The starting design is a 93-residue minibinder that lays its β-sheet across a helix of KdsC, the 3-deoxy-D-manno-octulosonate 8-phosphate phosphatase of Pseudomonadota.

Target: MLPNDLPADIRDRAARVKLAVFDVDGVLTDGKLFFAADGHEIKAFHVLDGLGFKRLLANGIEVAVITSRMSHVVTERMATLGVAHVYQDQQDKRACLDELLHALKLDASQVAYTGDDLPDLAPMQKVGLAIAVANAHPWVRERAHWRTRLAGGNGAAREVCDLLLGAQGRAETELAAFLR

Starting binder: LTDVKEGEADIFLFLGPDRLQIYVVYMEGGRSVALVFAVPITPEEYERIKGMSDEELLRLADVAAERYAPAYIKDRVLRALRLRRRVELNVVN

Predicted structure:
Amino acid sequence: MLPNDLPADIRDRAARVKLAVFDVDGVLTDGKLFFAADGHEIKAFHVLDGLGFKRLLANGIEVAVITSRMSHVVTERMATLGVAHVYQDQQDKRACLDELLHALKLDASQVAYTGDDLPDLAPMQKVGLAIAVANAHPWVRERAHWRTRLAGGNGAAREVCDLLLGAQGRAETELAAFLR
Amino acid sequence: LTDVKEGEADIFLFLGPDRLQIYVVYMEGGRSVALVFAVPITPEEYERIKGMSDEELLRLADVAAERYAPAYIKDRVLRALRLRRRVELNVVN
């Protein structure tokens, strides 16, 4: 799963992760917002990301989403995937992250945070592994430890899942489970 | 992640100037889960909550959950609150 050229510090950071946190818009989606005539939002999620989240959970790596928006489709999608940590309407993502870490008794070094835009900078500065998606704002990309090759909504979050599983020595077991 | 056991729940309140975030942490299927909801508060409520005892905070959490917990988690929040073993108030700036 991991490239042979993965920097040792990135591998070490990814190996410590117990909680993977994702922004939604621009990370689990491509960043486009679709509104129905009645004002309801429509979001397009990628199925690769969905399986990625399920594989993290199956391997004892918890998943959270933190978003500044409130959307029923996010609630439904995360419930379907078994993601229990869904934090919406969070205008201060750093404060939300701090609260979550306190409640779960986690250290920031055990967290991977994947973001795309300026509101993600504050939580990214805190975590042990800060990740920018390929479509992220240049200032976000420049301050990340790792940058995905794939864009948000096009497999970026799956790429993060694969990185974490590979760094934690799960790649061969995962492949074997799906070859049977 | 947490030291909460099956049949237990820990309650965390994060008191900000205009809102109270309530986390209910419990075990579900061998995984620790943290459910969250927010309560809008006034400056008067902020000062009052800062001085509450654990017993008062737990009563506040019960009332807040009934009124403010979103429908998709309300039943789970209310059920988990019956399992509470402790509450912690954290004042945030």
């Amino acid at each position: 799963m991991l490239p042979n050229d993965l920097p040792a510090d990135i591998r070490d950071r990814a190996a410590r992760v117990k909680l993977a946190v994702f922004d939604v818009d621009g990370v689990l989606t491509d960043g486009k917002l679709f509104f129905a005539a009645d004002g309801h939002e429509i979001k397009a999620f990628h199925v690769l990301d969905g399986l990625g989240f399920k594989r993290l959970l199956a391997n004892g790596i918890e998943v959270a989403v933190i978003t500044s928006r409130m959307s029923h489709v996010v609630t439904e999608r995360m419930a379907t995937l078994g993601v229990a940590h869904v934090y919406q309407d969070q205008q201060d993502k750093r404060a939300c992250l701090d609260e979550l870490l306190h409640a779960l008794k986690l250290d920031a070094s055990q967290v991977a945070y994947t973001g795309d835009d300026l509101p993600d900078l504050a939580p990214m500065q805190k975590v042990g592994l800060a990740i920018a998606v390929a479509n992220a704002h240049p200032w976000v990309r420049e301050r990340a430890h790792w940058r995905t090759r794939l864009a948000g909504g096009n497999g970026a979050a799956r790429e993060v899942c694969d990185l974490l599983l590979g760094a934690q020595g799960r790649a061969e077991t995962e492949l074997a489970a799906f070859l049977r | 992640l947490t030291d909460v056991k099956e049949g237990e729940a820990d309650i965390f309140l994060f008191l900000g100037p205009d809102r109270l975030q309530i986390y209910v942490v419990y075990m579900e299927g061998g995984r620790s889960v943290a459910l969250v909801f927010a309560v809008p508060i006034t400056p008067e409520e902020y000062e009052r909550i800062k001085g509450m005892s654990d017993e008062e905070l737990l009563r506040l959490a019960d009332v807040a959950a009934e009124r403010y917990a979103p429908a998709y988690i309300k039943d789970r929040v209310l059920r988990a609150l019956r399992l509470r073993r402790r509450v912690e108030l954290n004042v945030v700036n």

The binder's Phe12, Phe14, Gln21, Tyr23 and Val25 cover the target's helical Glu99, His102 and Ala103. In the binder's third strand, Ala34 makes backbone hydrogen bonds to target His85 and Tyr87, and Arg31 forms a salt bridge with target Glu62.

All structures and outcomes here are computed, not measured. Each mutant is built on and compared with the parent, the best design so far.

Q: What follows from changing the binder's glycine 16 to tyrosine and tyrosine 23 to tryptophan?

A: The pair is predicted to strengthen binding greatly. On the first strand, Tyr16 hydrogen-bonds to target Glu99, where glycine had no lasting contact. On the second, Trp23 keeps its predecessor's hydrogen bond to Glu99 and trades contact with target Ala103 for Cys96 and Leu100. The added aromatic surface probably outweighs a few contacts lost elsewhere. This mutant becomes the parent.

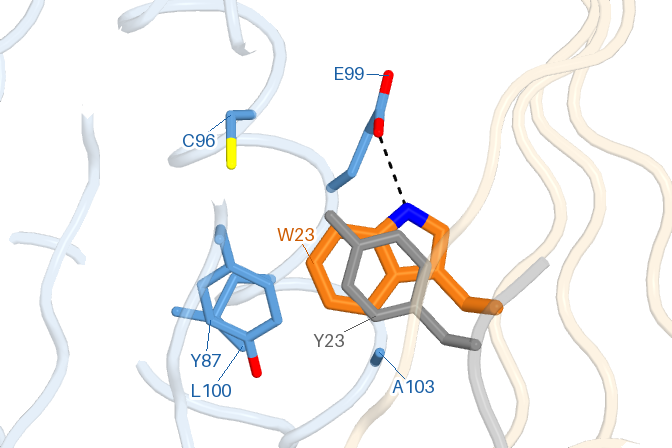
Tyrosine 23 (gray) to tryptophan (orange), with target residues in blue, including Tyr87, Glu99 and Leu100. Dashes in these pictures mark polar contacts in a single prediction; the text counts only contacts that most of the models share.

Q: What about leucine 1 to valine with arginine 31 to alanine?

A: Affinity is expected to fall sharply, and the binder has no reliable placement. In the parent, terminal Leu1 touches target Lys18, Glu62, Leu104 and Leu106. Valine has less reach, and alanine cannot replace Arg31's salt bridge to Glu62; either could matter.

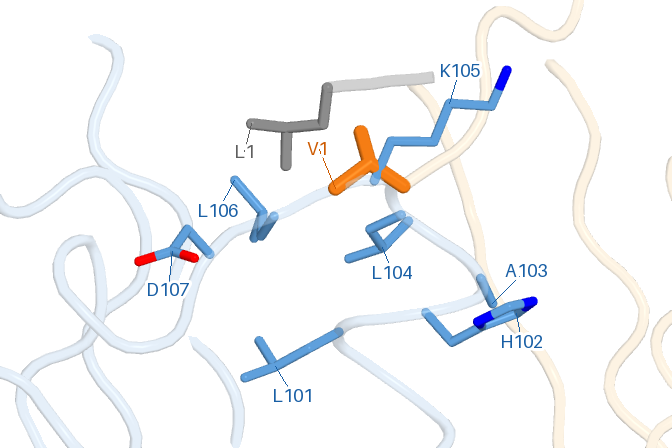
Leucine 1 to valine, overlaid on the parent's pose near target Leu104 and Leu106.

Q: How does phenylalanine 14 to lysine with tryptophan 23 to alanine fare?

A: It is predicted to impair binding severely, leaving no convincing complex. Both original rings lie against the target helix, Phe14 at Glu99 and His102. A flexible charged chain and a methyl group probably cannot replace that cover.

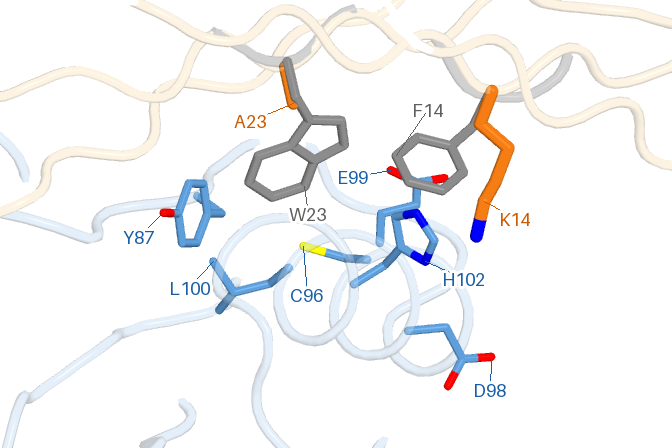
Phenylalanine 14 to lysine and tryptophan 23 to alanine, overlaid on the parent's pose near target Glu99 and His102.

Q: What happens with leucine 1 to arginine and arginine 19 to valine?

A: Much weaker binding is predicted, with the docking uncertain. Binder Arg19 only grazes target Asp92 and Ala95, so the likelier cost is putting a charge where Leu1 meets target leucines and Lys18.

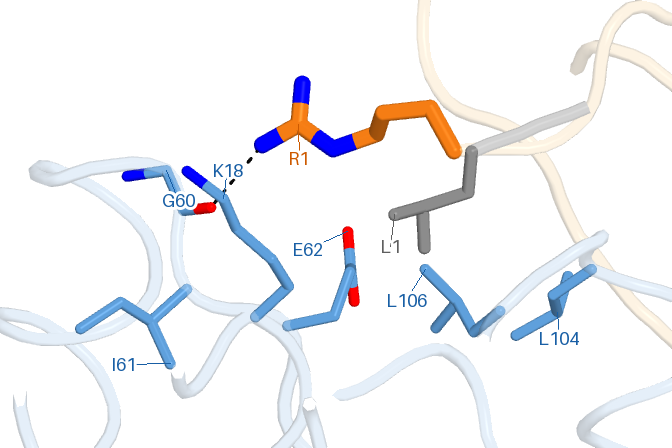
Leucine 1 to arginine, near target Lys18, Glu62, Leu104 and Leu106.

Q: And tyrosine 16 to tryptophan with glutamate 88 to threonine?

A: These edits are expected to hurt badly, and no dependable arrangement emerges. Tryptophan may not reproduce Tyr16's hydrogen bond to target Glu99, while threonine may be too short to keep fourth-strand Glu88's bond to target His102.

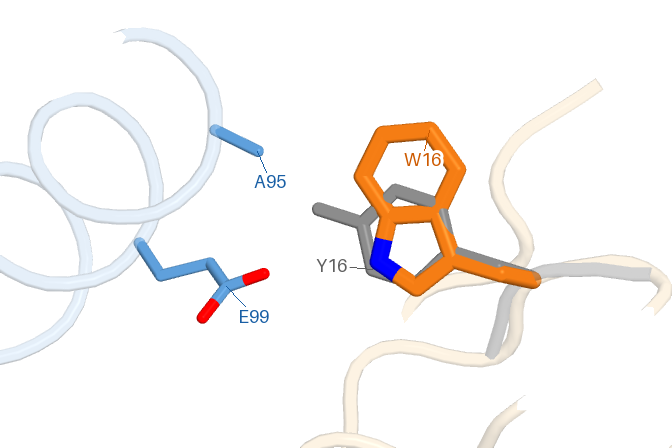
Tyrosine 16 to tryptophan, overlaid on the parent's pose near target Ala95 and Glu99.

Q: What comes of tryptophan 23 to tyrosine with alanine 34 to valine?

A: The mutant is predicted to weaken binding greatly and cannot be placed with confidence. Tyr23 was accommodated in the starting design, which casts suspicion on branched Val34 crowding the backbone pairing with target Tyr87. Losing the larger ring may also contribute.

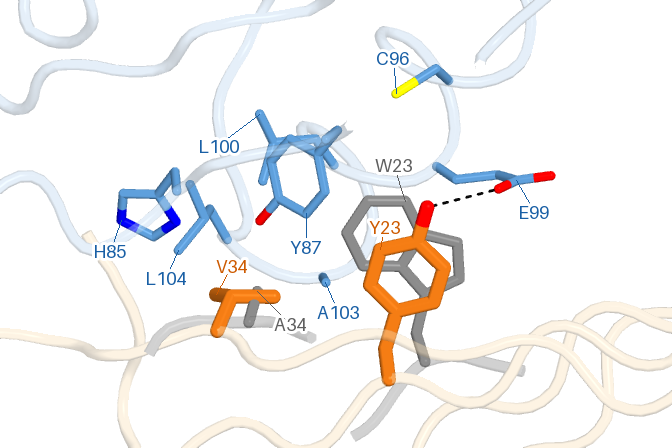
Tryptophan 23 to tyrosine and alanine 34 to valine, near target His85, Tyr87 and Glu99.

Q: How about aspartate 3 to serine with tyrosine 16 to leucine?

A: They are expected to reduce affinity markedly, leaving the interface unresolved. The binder's loop residue Asp3 only brushes target Lys105. Leucine's inability to replace the tyrosine hydroxyl at target Glu99 seems the stronger explanation.

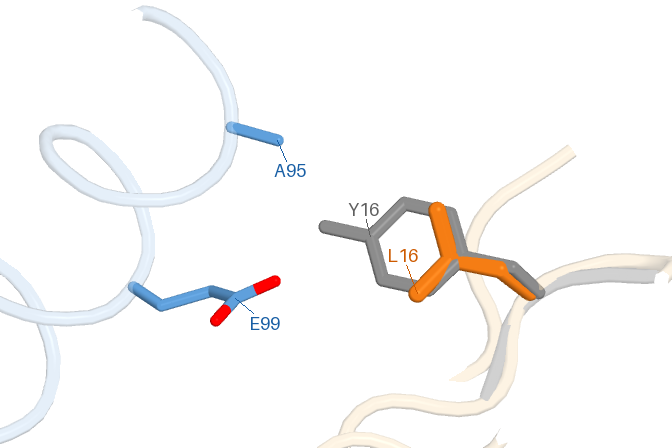
Tyrosine 16 to leucine, overlaid on the parent's pose near target Ala95 and Glu99.

Q: What does tyrosine 16 to tryptophan do alongside asparagine 90 to threonine?

A: Binding is predicted to be greatly impaired, with no trustworthy pose. Fourth-strand Asn90 hardly reaches target His102. Since both Trp16 mutants fare poorly with different partners, the bulkier ring is the common suspect.

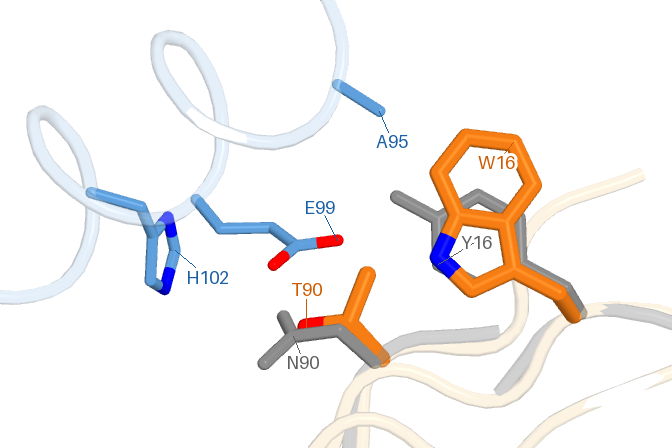
Tyrosine 16 to tryptophan and asparagine 90 to threonine, overlaid on the parent's pose near target Glu99 and His102.

Q: What about serine 32 to tryptophan with valine 36 to leucine?

A: These third-strand edits are expected to enhance affinity. Ser32 only skimmed the target, whereas Trp32 makes a backbone hydrogen bond to target His85. Leu36, like valine, rests against target Tyr87. Binder Ala34 regains its starting bond to His85, and Thr2 replaces Leu1 against target Leu104. Better strand pairing may explain the gain. Both edits carry forward.

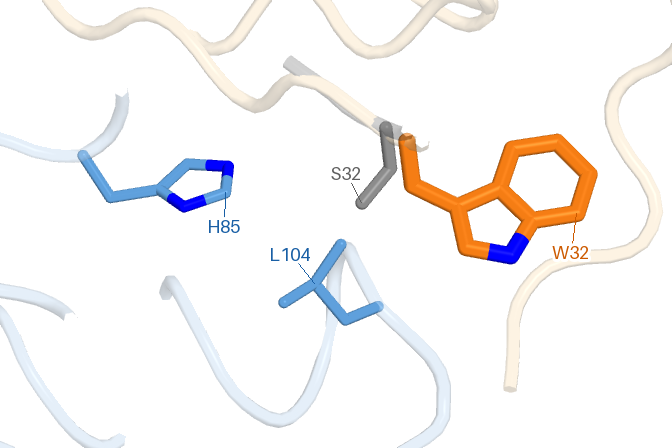
Serine 32 to tryptophan, near target His85 and Leu104.

Q: What follows from alanine 34 to glutamine and leucine 36 to tryptophan?

A: They are predicted to weaken binding drastically, and the binder finds no clear seat. Both positions adjoin target Tyr87, where larger side chains could push the paired strands apart.

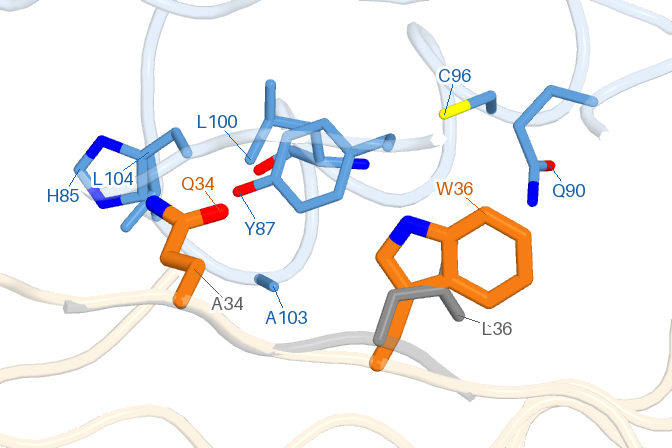
Alanine 34 to glutamine and leucine 36 to tryptophan, overlaid on the parent's pose near target His85 and Tyr87.

Q: How does phenylalanine 14 to glutamine with tryptophan 23 to isoleucine fare?

A: A steep loss of affinity is expected, without a credible docking. Isoleucine is hydrophobic but lacks tryptophan's breadth and its hydrogen bond to target Glu99. Glutamine removes the ring beside target His102. Both losses plausibly count.

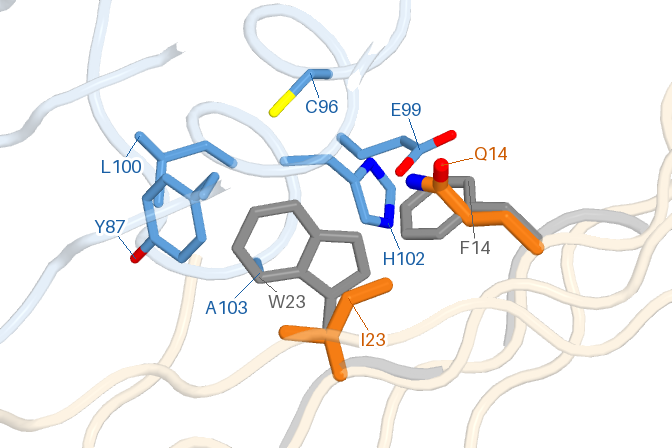
Phenylalanine 14 to glutamine and tryptophan 23 to isoleucine, overlaid on the parent's pose near target Glu99 and His102.

Q: What happens with threonine 2 to histidine and tyrosine 72 to methionine?

A: These loop edits are expected to hurt greatly. His2 hydrogen-bonds to the backbone of target Ala103 but gives up Thr2's backbone pairing with target Leu104. Met72 still touches target Thr75 but loses Met70. Such modest shifts do not fully explain so large an effect.

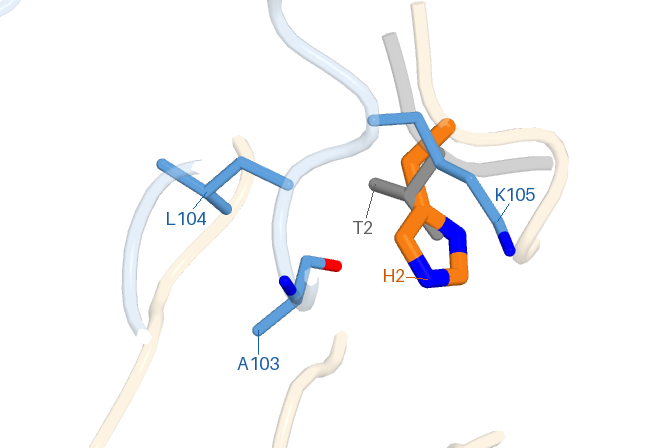
Threonine 2 to histidine, near target Ala103, Leu104 and Lys105.

Q: And tyrosine 16 to methionine with valine 25 to isoleucine?

A: The pair is predicted to impair binding heavily, leaving its geometry in doubt. Methionine cannot donate tyrosine's hydrogen bond to target Glu99, and isoleucine may crowd target Ala103, which second-strand Val25 already touches.

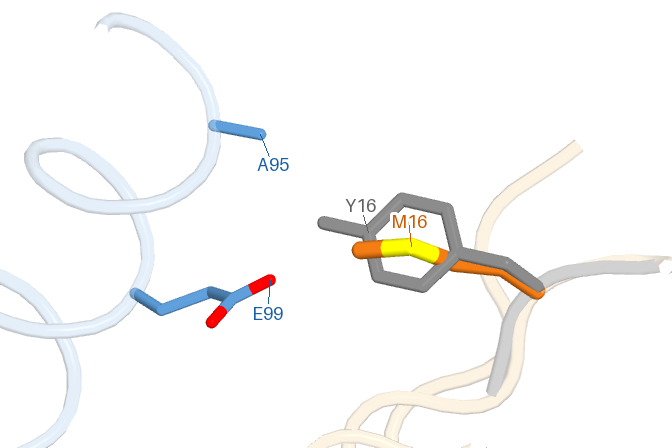
Tyrosine 16 to methionine, overlaid on the parent's pose near target Ala95 and Glu99.

Q: What comes of glutamine 21 to arginine with leucine 36 to histidine?

A: Predicted binding is about unchanged, so the parent stays. Second-strand Arg21 turns glutamine's hydrogen bond with target Glu99 into a salt bridge. His36 keeps contact with target Tyr87, and both new residues hydrogen-bond to target Gln90. The cost of burying polar groups may offset these bonds.

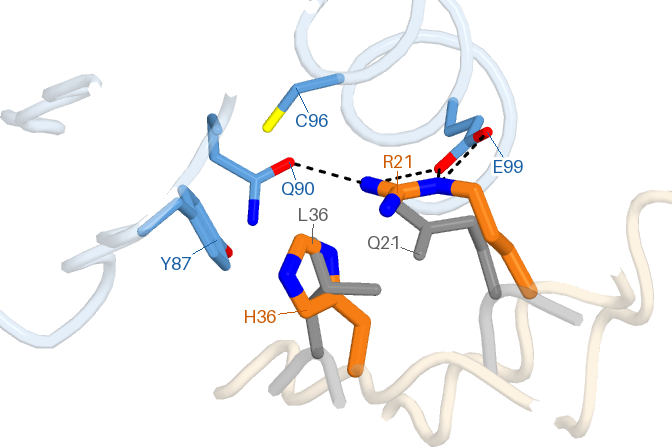
Glutamine 21 to arginine and leucine 36 to histidine, near target Tyr87, Gln90 and Glu99.

Q: What does glutamine 21 to arginine do alongside tryptophan 32 to proline?

A: This combination is predicted to improve binding. Arg21 again engages target Gln90 and Glu99, now with binder Leu36 retained. Pro32 preserves the backbone bond to target His85, so that bond needs no tryptophan. Neither edit can be credited alone, and both join the parent.

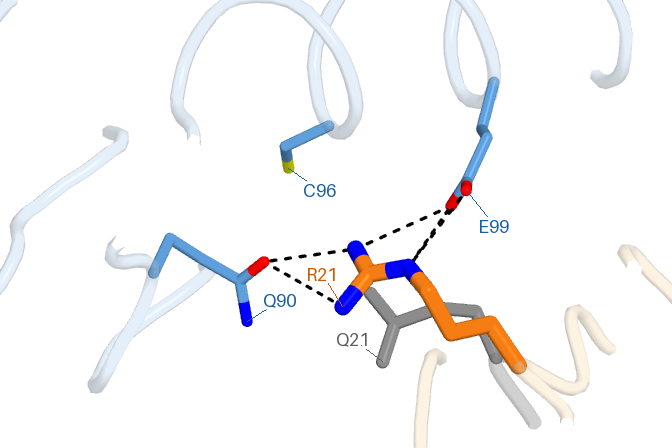
Glutamine 21 to arginine, near target Gln90, Cys96 and Glu99.

Q: How about phenylalanine 14 to valine with tryptophan 23 to valine?

A: They are expected to reduce affinity greatly. Both valines touch only target Glu99, losing the hydrogen bond to it and the rings' contacts with target Tyr87, Cys96, Leu100, His102 and Ala103. Backbone bonds from binder Thr2 and Pro32 also vanish. Binder Tyr72 gains contacts with target Val86 and Gln88, apparently without compensating.

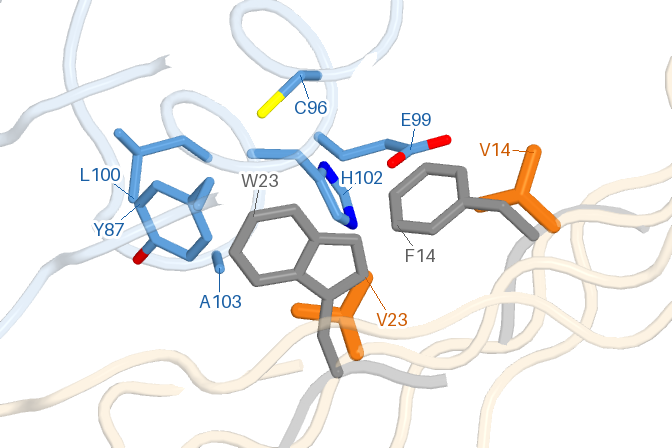
Phenylalanine 14 to valine and tryptophan 23 to valine, near target Tyr87, Glu99 and His102.

The best design carries glycine 16 to tyrosine, glutamine 21 to arginine, tyrosine 23 to tryptophan, serine 32 to proline and valine 36 to leucine. It is predicted to bind far more strongly than the start, through a confidently modelled interface.

Final binder: LTDVKEGEADIFLFLYPDRLRIWVVYMEGGRPVALLFAVPITPEEYERIKGMSDEELLRLADVAAERYAPAYIKDRVLRALRLRRRVELNVVN

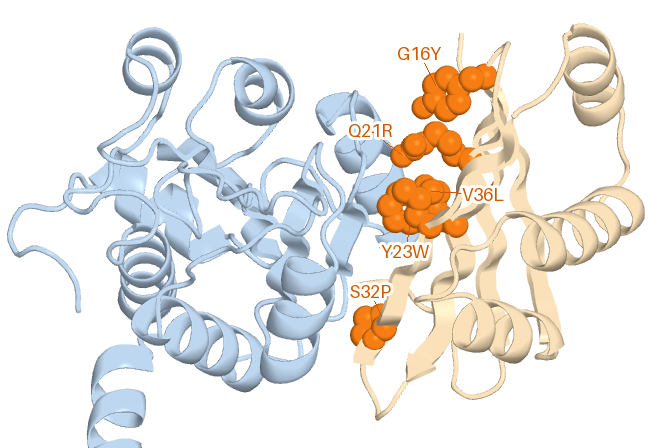
The final complex, with the target pale blue, the binder pale orange and side chains that differ from the start as orange spheres.

Against this target, the predictions favor broad aromatic cover of the helix by binder Phe14 and Trp23, with Tyr16, Arg21 and Trp23 supplying polar partners for target Glu99. Along target His85 and Tyr87, they favor backbone pairing through binder positions 32 and 34, with a small alanine at 34 and a hydrophobic leucine at 36. At the edges, they favor keeping the binder's Leu1, Thr2, Arg31, Tyr72 and Glu88. They disfavor removing the rings at 14 and 23, replacing Tyr16 and enlarging Ala34. Because the edits come in pairs, each single-position preference remains an inference.